A binder at this site on a MazF family transcriptional regulator from Eubacteriales faced a mixed chemical problem. The surface combined aliphatic and aromatic side chains with polar and charged groups, and covering such a surface requires both a fit in shape and compensation for the water that polar groups lose.

Target sequence: MPERRDIYTAIIYYRGQSGASKLRPVVILNELENNIVTIAEITSVPPKKNPGFYDKFKEEIVNWEKCGLAEPSWVKCFKENTHNINIGRLHDKIGVMDSQDFENAVMNMYYNN

Starting minibinder, 75 residues: MSKPNAAKDALEAYEELKKVPTKETAMAFLKAAVVAVAQKVSEKDAKNLVAYLILEYLKTGDEKGFEKKLKKLVN

Modelled complex:
Amino acid sequence: MPERRDIYTAIIYYRGQSGASKLRPVVILNELENNIVTIAEITSVPPKKNPGFYDKFKEEIVNWEKCGLAEPSWVKCFKENTHNINIGRLHDKIGVMDSQDFENAVMNMYYNN
Amino acid sequence: MSKPNAAKDALEAYEELKKVPTKETAMAFLKAAVVAVAQKVSEKDAKNLVAYLILEYLKTGDEKGFEKKLKKLVN
């Protein structure tokens, strides 16, 4: 069963992007009823040197290698990058996010949204 | 030197976070809340309880419910 701070791969798609569904890392934020979890997307695209609006929502995963991510990565903390999904949409478990990285992301979600 | 009133400190930090929502005020609140709760349970459990409460608020948007539970948790 997926638990808070677990990192899984999942397919994330959004309107207007043909062929855009990709298997992407996500972190489990909460377990919900009926085999639903809340997840946040993880990206390896760093904040821009000249930051736009969304770059403040990219929270660094300092211990990315230890939790099984292949490259430096950020949690996408903007509210539209969190989703309630059925656990059947989760594919492979990659690892577990370090508690400090997880707390930083949760707090970013709180103070920026 | 021991803190005389960790619950008061946590609630003051919460009010400052509400007034001035920044990374600095958010992390100060988290730290103070964990200190207050850790007087009753382990630090690990305190972190989990505070995180659960924050994530519940983020899901529901229920500020009054969050504040009520926070006051219970830190006192």
């Amino acid at each position: 069963m997926p638990e808070r701070r677990d990192i899984y791969t999942a397919i994330i798609y959004y309107r207007g992007q043909s062929g855009a569904s990709k298997l992407r890392p996500v972190v489990i934020l909460n377990e919900l009823e009926n085999n639903i979890v809340t997840i946040a997307e993880i990206t390896s695209v760093p904040p821009k040197k000249n930051p736009g609006f969304y770059d403040k929502f990219k929270e660094e995963i300092v211990n990315w290698e230890k939790c099984g991510l292949a490259e430096p990565s950020w949690v996408k903390c903007f509210k539209e990058n969190t989703h309630n999904i059925n656990i059947g949409r989760l594919h492979d478990k990659i690892g577990v996010m370090d508690s400090q990285d997880f707390e930083n992301a949760v707090m970013n979600m709180y103070y920026n949204n | 030197m021991s803190k005389p009133n960790a619950a008061k400190d946590a609630l003051e930090a919460y009010e400052e976070l509400k007034k001035v929502p920044t990374k600095e005020t958010a992390m100060a609140f988290l730290k103070a809340a964990v200190v207050a709760v850790a007087q009753k349970v382990s630090e690990k459990d305190a972190k989990n309880l505070v995180a659960y409460l924050i994530l519940e608020y983020l899901k529901t948007g229920d500020e009054k419910g969050f504040e009520k539970k926070l006051k219970k948790l830190v006192n």

All structures and binding effects described here were computed, and none was measured.

In the starting model, binder helix 3 lay against the target helix bearing V106, M107, M109 and Y110, and reached the target strand bearing L29 and N30. Binder helix 2 covered target M107 and Y111. Each variant was made from, and compared with, the best design up to that point, called the working design.

## Variant 1: Y57->V

In the Y57->V variant, the predicted interaction with the target was weakened. Y57, on binder helix 3, had rested against target Y110, and the variant could not be placed on the target with confidence. A short, branched valine probably could not reproduce the broad contact between aromatic rings, and it is also less suited to a helix. Y57 was retained.

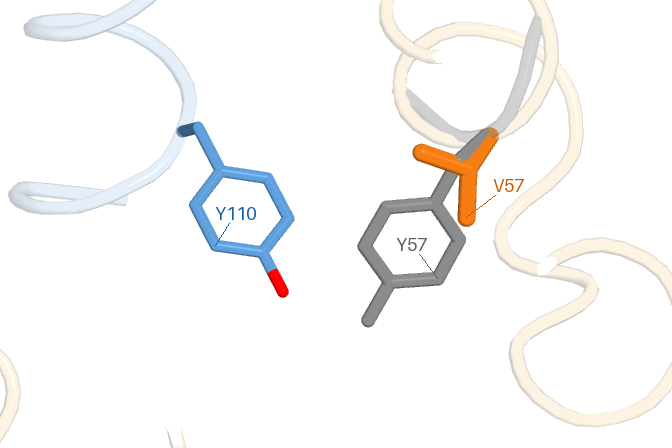
Y57->V laid onto the earlier design's pose, with the old side chain in gray, the new one in orange and target Y110 in blue. Dashes in these pictures mark polar contacts in a single prediction; the text goes by what most predictions agree on, which may be fewer bonds.

## Variant 2: L30->I

After L30->I, modelled binding deteriorated relative to the working design. L30, on binder helix 2, had contacted target M107, whereas the isoleucine variant gave no reliable pose. The two residues are equal in size, so branching closer to the backbone may have spoiled the fit. Leucine was kept.

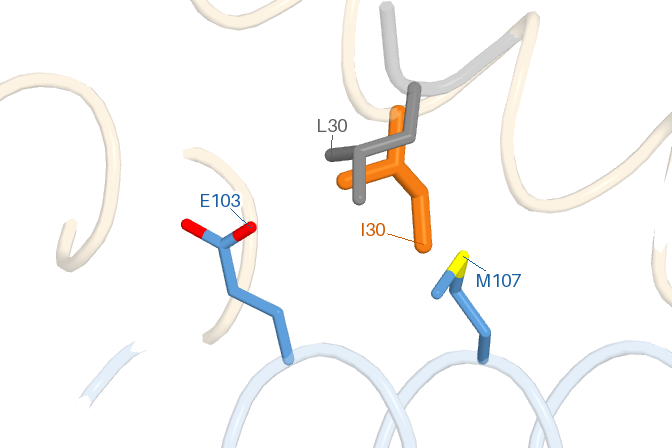
L30->I beside target E103 and M107.

## Variant 3: L58->F

With L58->F, the binder was predicted to grip the target better. On binder helix 3, leucine had touched target M109 and Y110. Phenylalanine kept M109, gave up Y110 and reached target K79, T82 and N113, suggesting that its larger, flat ring filled space that leucine left open. The replacement was carried forward.

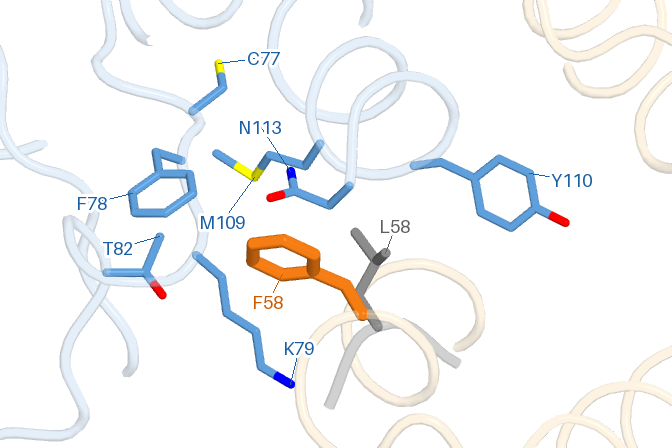
L58->F among target K79, T82, M109, Y110 and N113.

## Variant 4: P21->F

In the P21->F variant, the computed interaction was greatly weakened. P21 sat in a binder loop and only grazed target Y111, and no dependable pose emerged with phenylalanine. So slight a contact did not explain the loss, although proline's restricted backbone may have helped shape the turn into helix 2. P21 stayed.

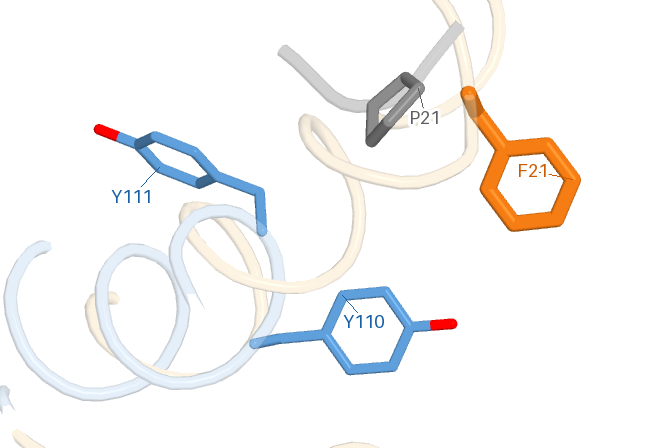
P21->F laid onto the earlier design's pose, near target Y110 and Y111.

## Variant 5: I54->Y

Predicted binding deteriorated sharply with I54->Y. I54, on binder helix 3, had nestled against target V106, M107 and Y110. The variant's placement was uncertain, but a long ring ending in a hydroxyl was plausibly too bulky and too polar for this hydrophobic patch. The replacement was dropped.

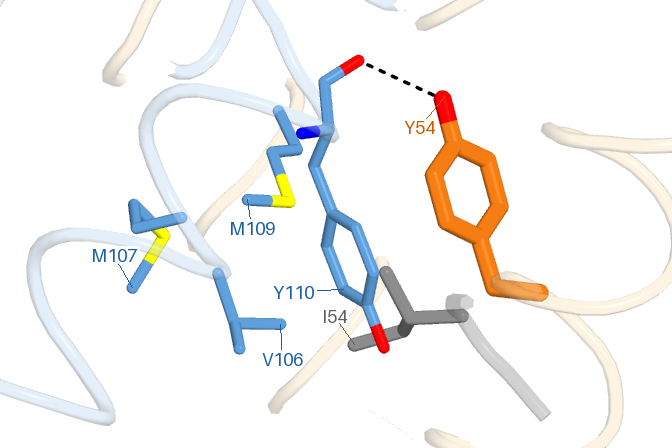
I54->Y with target V106, M107, M109 and Y110.

## Variant 6: F58->W

With F58->W, the binder was expected to hold the target less well. Tryptophan preserved the packing of binder F58 against target K79, T82 and M109 and added a hydrogen bond to the M109 backbone, but lost target N113. The new bond apparently did not compensate for a poorer fit of the larger ring. F58 remained.

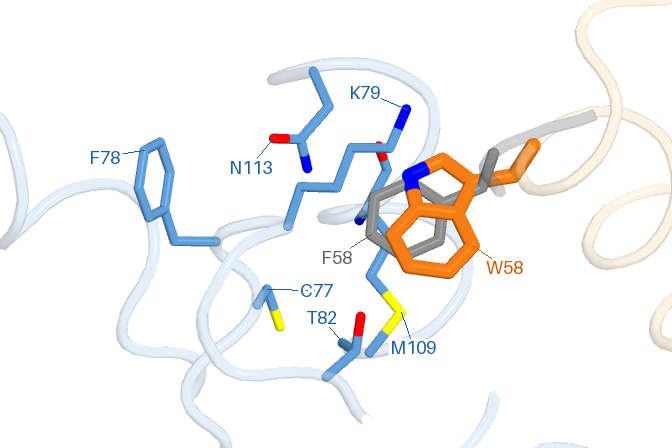
F58->W among target K79, T82, M109 and N113.

## Variant 7: N48->D

In the N48->D variant, the predicted interaction was strengthened. N48, on binder helix 3, had made a backbone hydrogen bond with target R4, and aspartate formed a salt bridge with that arginine. Because the two side chains are nearly alike in shape, the added negative charge was the likely source of the gain. D48 joined F58 in the working design.

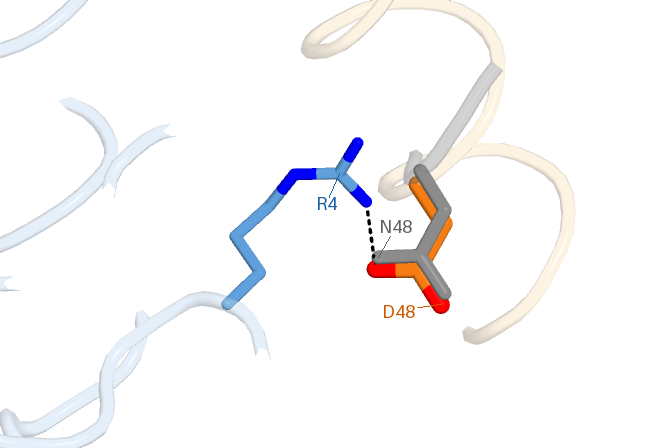
N48->D beside target R4.

## Variant 8: L30->G

Modelled binding declined after L30->G. In the working design, binder L30 lay against target E103 and M107. Glycine scarcely reached either, and the salt bridge between binder K47 and target E103 also disappeared. Together with the isoleucine result, this suggested that both the bulk and the shape of leucine mattered, perhaps along with its preference for helices. L30 was retained.

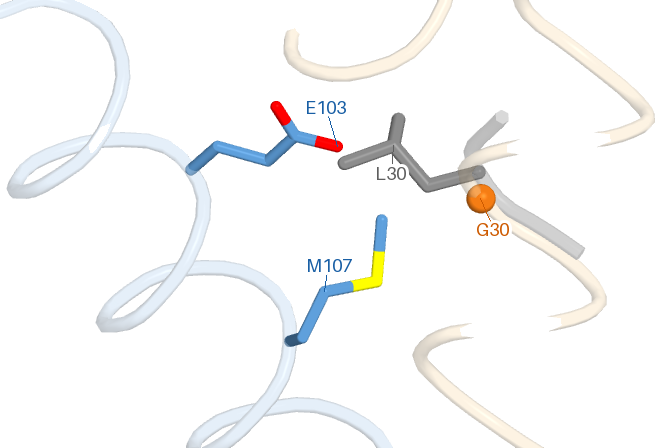
L30->G with target E103 and M107.

## Variant 9: L55->F

With L55->F, the predicted grip on the target was far worse. L55, on binder helix 3, had fitted between L29 and N30 of the target strand and V106 of the target helix. The variant yielded no trustworthy pose, possibly because this space could not accept a rigid aromatic ring. It was not carried forward.

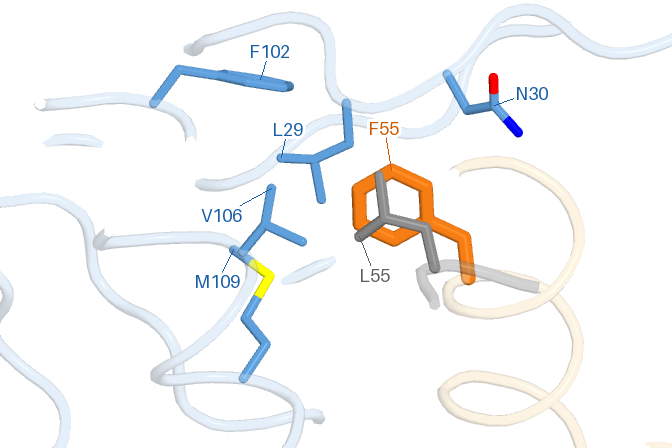
L55->F among target L29, N30, F102, V106 and M109.

## Variant 10: L55->M

In the L55->M variant, the modelled interaction was much weakened. Methionine kept leucine's contacts with target L29, N30 and V106 and added target M109, so the contacts alone did not account for the result. Since both a rigid ring and a flexible chain fared badly, the site may have favored leucine's compact, branched shape. The binder kept L55.

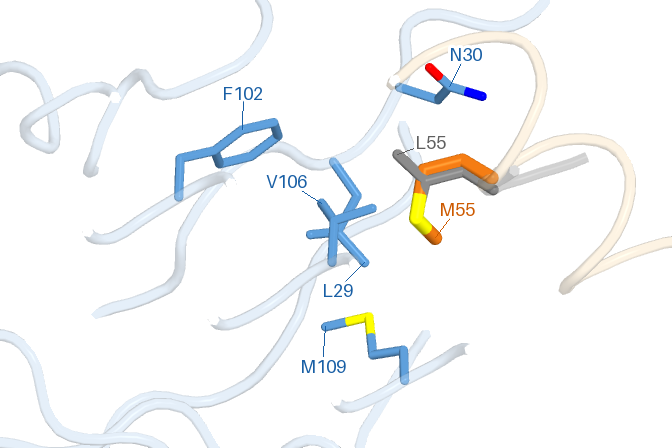
L55->M among target L29, N30, F102, V106 and M109.

## Variant 11: K23->V

Computed binding fell steeply with K23->V. In the working design, K23 on binder helix 2 formed a salt bridge with target E59 and lay against target Y111. The variant could not be positioned reliably. Valine lacks both the charge and the long aliphatic stem of lysine, and either loss could have contributed. K23 stayed.

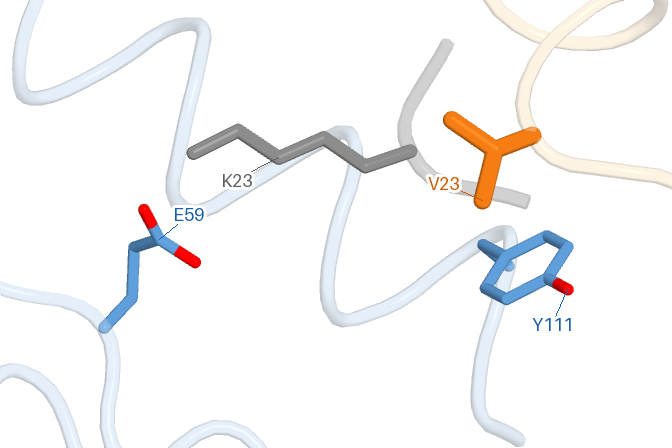
K23->V near target E59 and Y111.

## Variant 12: F58->Y

With F58->Y, the binder was predicted to grip the target far less well. Tyrosine still touched target K79, M109 and N113, but lost the packing against target T82 and the backbone hydrogen bond with K79 that phenylalanine had in the working design. Binder K59 also lost its hydrogen bond to T82. The added hydroxyl probably displaced the ring from a close fit, and F58 was kept.

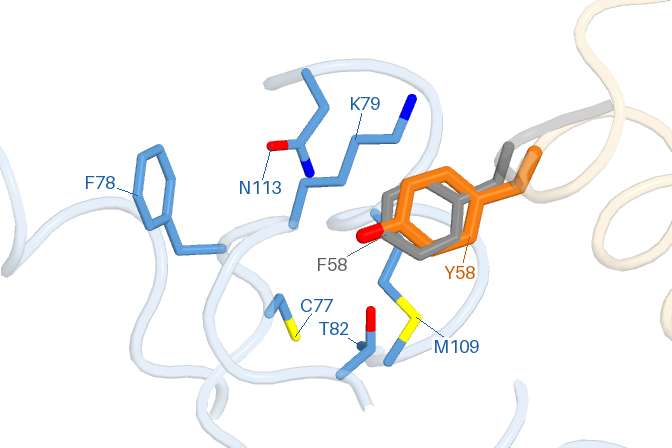
F58->Y among target K79, T82, M109 and N113.

## Variant 13: Y52->D

In the Y52->D variant, the predicted interaction was greatly strengthened. Y52, on binder helix 3, had leaned on target N30, whereas aspartate hydrogen-bonded to N30 and formed a salt bridge with target R4. Nearby, binder D48 gained packing against R4 and a salt bridge with target R5, and binder K59 exchanged its hydrogen bond to target T82 for one to N30.

A small acid appeared to suit this basic, polar edge much better than an aromatic ring, and may have let its neighbors settle more favorably. D52 was carried forward with D48 and F58.

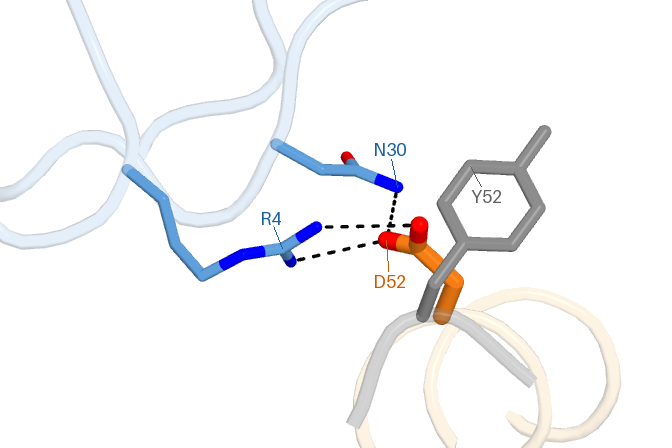
Y52->D beside target R4 and N30.

## Variant 14: D48->N

Modelled binding held about steady after the reversion D48->N. The binder's asparagine still lay against target R4 and hydrogen-bonded to it, but the salt bridges with target R4 and R5 were gone. Charge at this position had helped earlier, so it may have mattered less once binder D52 also paired with R4. The working design kept D48.

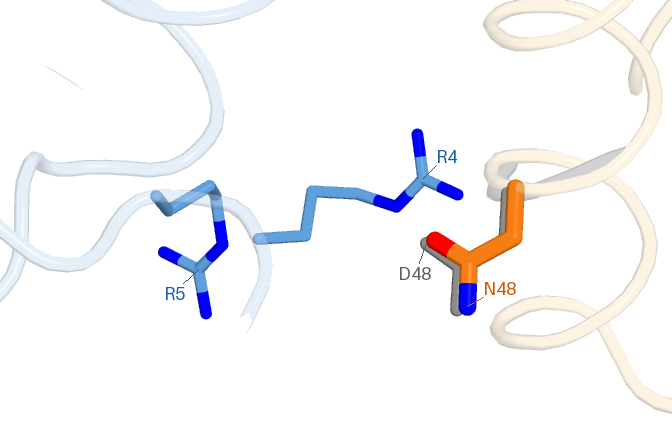
D48->N beside target R4 and R5.

## Variant 15: F58->W

With F58->W, now made alongside D48 and D52, the binder's predicted grip was again worse. Tryptophan retained the packing against target K79, M109 and N113 and the backbone hydrogen bond with K79, but traded target T82 for F78. Its poorer showing in both backgrounds suggested that the site was better sized for phenylalanine, which stayed.

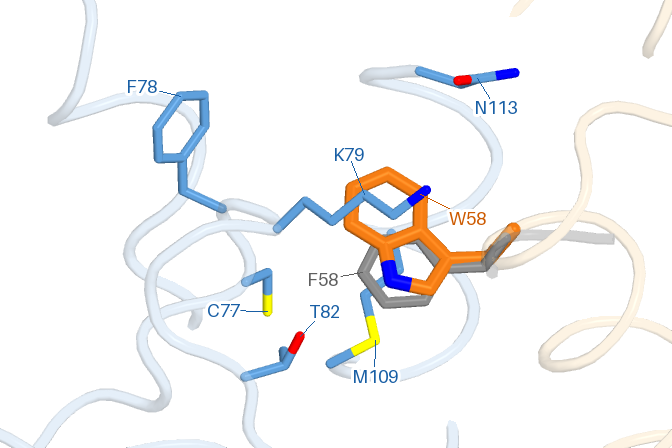
F58->W among target F78, K79, T82, M109 and N113.

## Variant 16: K47->H

In the K47->H variant, the computed interaction was essentially preserved. On binder helix 3, a hydrogen bond from histidine to target E103 took the place of lysine's salt bridge, and binder D48 lost its salt bridge with target R5. A polar partner for E103 therefore seemed sufficient. With no clear gain, K47 was retained.

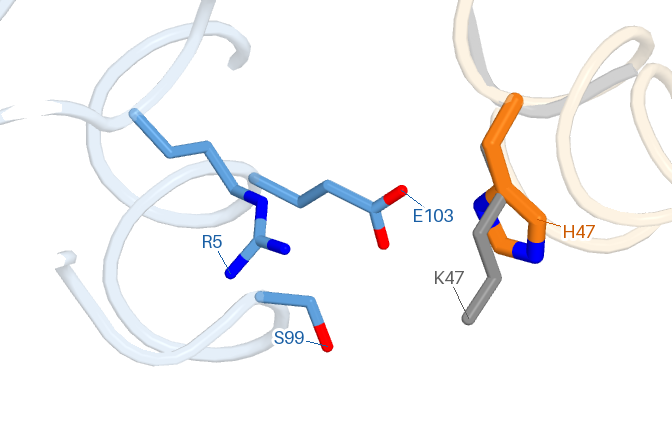
K47->H near target R5, S99 and E103.

## Variant 17: A26->L

Predicted binding deteriorated with A26->L. On binder helix 2, leucine kept alanine's contacts with target M107 and Y111 and added target Y110. However, the salt bridge from binder K23 to target E59 was lost, as were the contacts of binder L30 and K47 with target E103. The extra bulk probably shifted the binder away from these partners. A26 was kept.

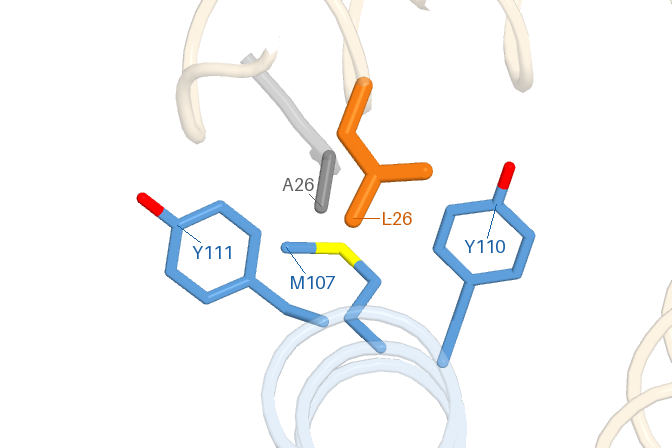
A26->L with target M107, Y110 and Y111.

## The final design

The best design overall was variant 13, which carried N48->D/Y52->D/L58->F. Its predicted binding was far better than that of the start, and its interface was modelled with confidence.

Final sequence: MSKPNAAKDALEAYEELKKVPTKETAMAFLKAAVVAVAQKVSEKDAKDLVADLILEYFKTGDEKGFEKKLKKLVN

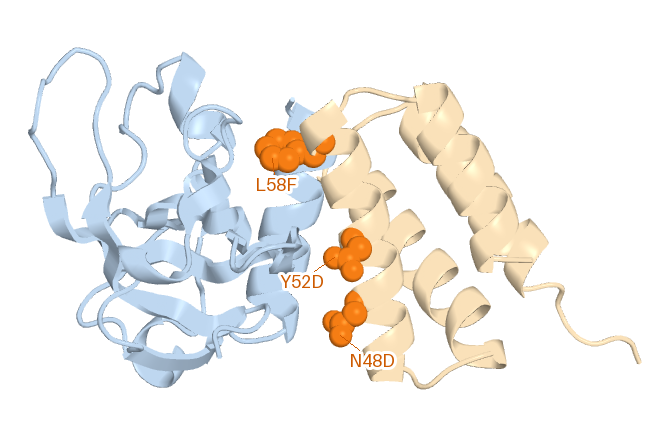
The whole final complex, with the target in pale blue, the binder in pale orange and the side chains changed by N48->D/Y52->D/L58->F as orange spheres.

## What the target wanted from a binder

The predictions favored a closely fitted hydrophobic face on binder helix 3. This placed isoleucine at 54 against target V106, M107 and Y110, leucine at 55 against target L29, N30 and V106, and tyrosine at 57 against target Y110. At binder position 58, facing target K79, T82, M109 and N113, phenylalanine outranked leucine, tryptophan and tyrosine. On binder helix 2, a small residue at 26 and leucine at 30 were preferred over target M107.

Around this face, the predictions favored complementary charges, particularly aspartate at binder position 52 for target R4 and N30, and lysine at 23 for target E59 and Y111. Other binder positions were more tolerant: 47 accepted lysine or histidine, and 48 accepted aspartate or asparagine once D52 was present.

The changes to avoid in the binder, according to the models, were added bulk at 26, 54 or 55, a hydroxyl or a larger ring at 58, shorter side chains at 23, 30 or 57, and phenylalanine in place of the loop proline at 21. Even isoleucine at 30 and methionine at 55 reduced predicted binding, which suggested that side-chain shape mattered at this site as well as hydrophobicity.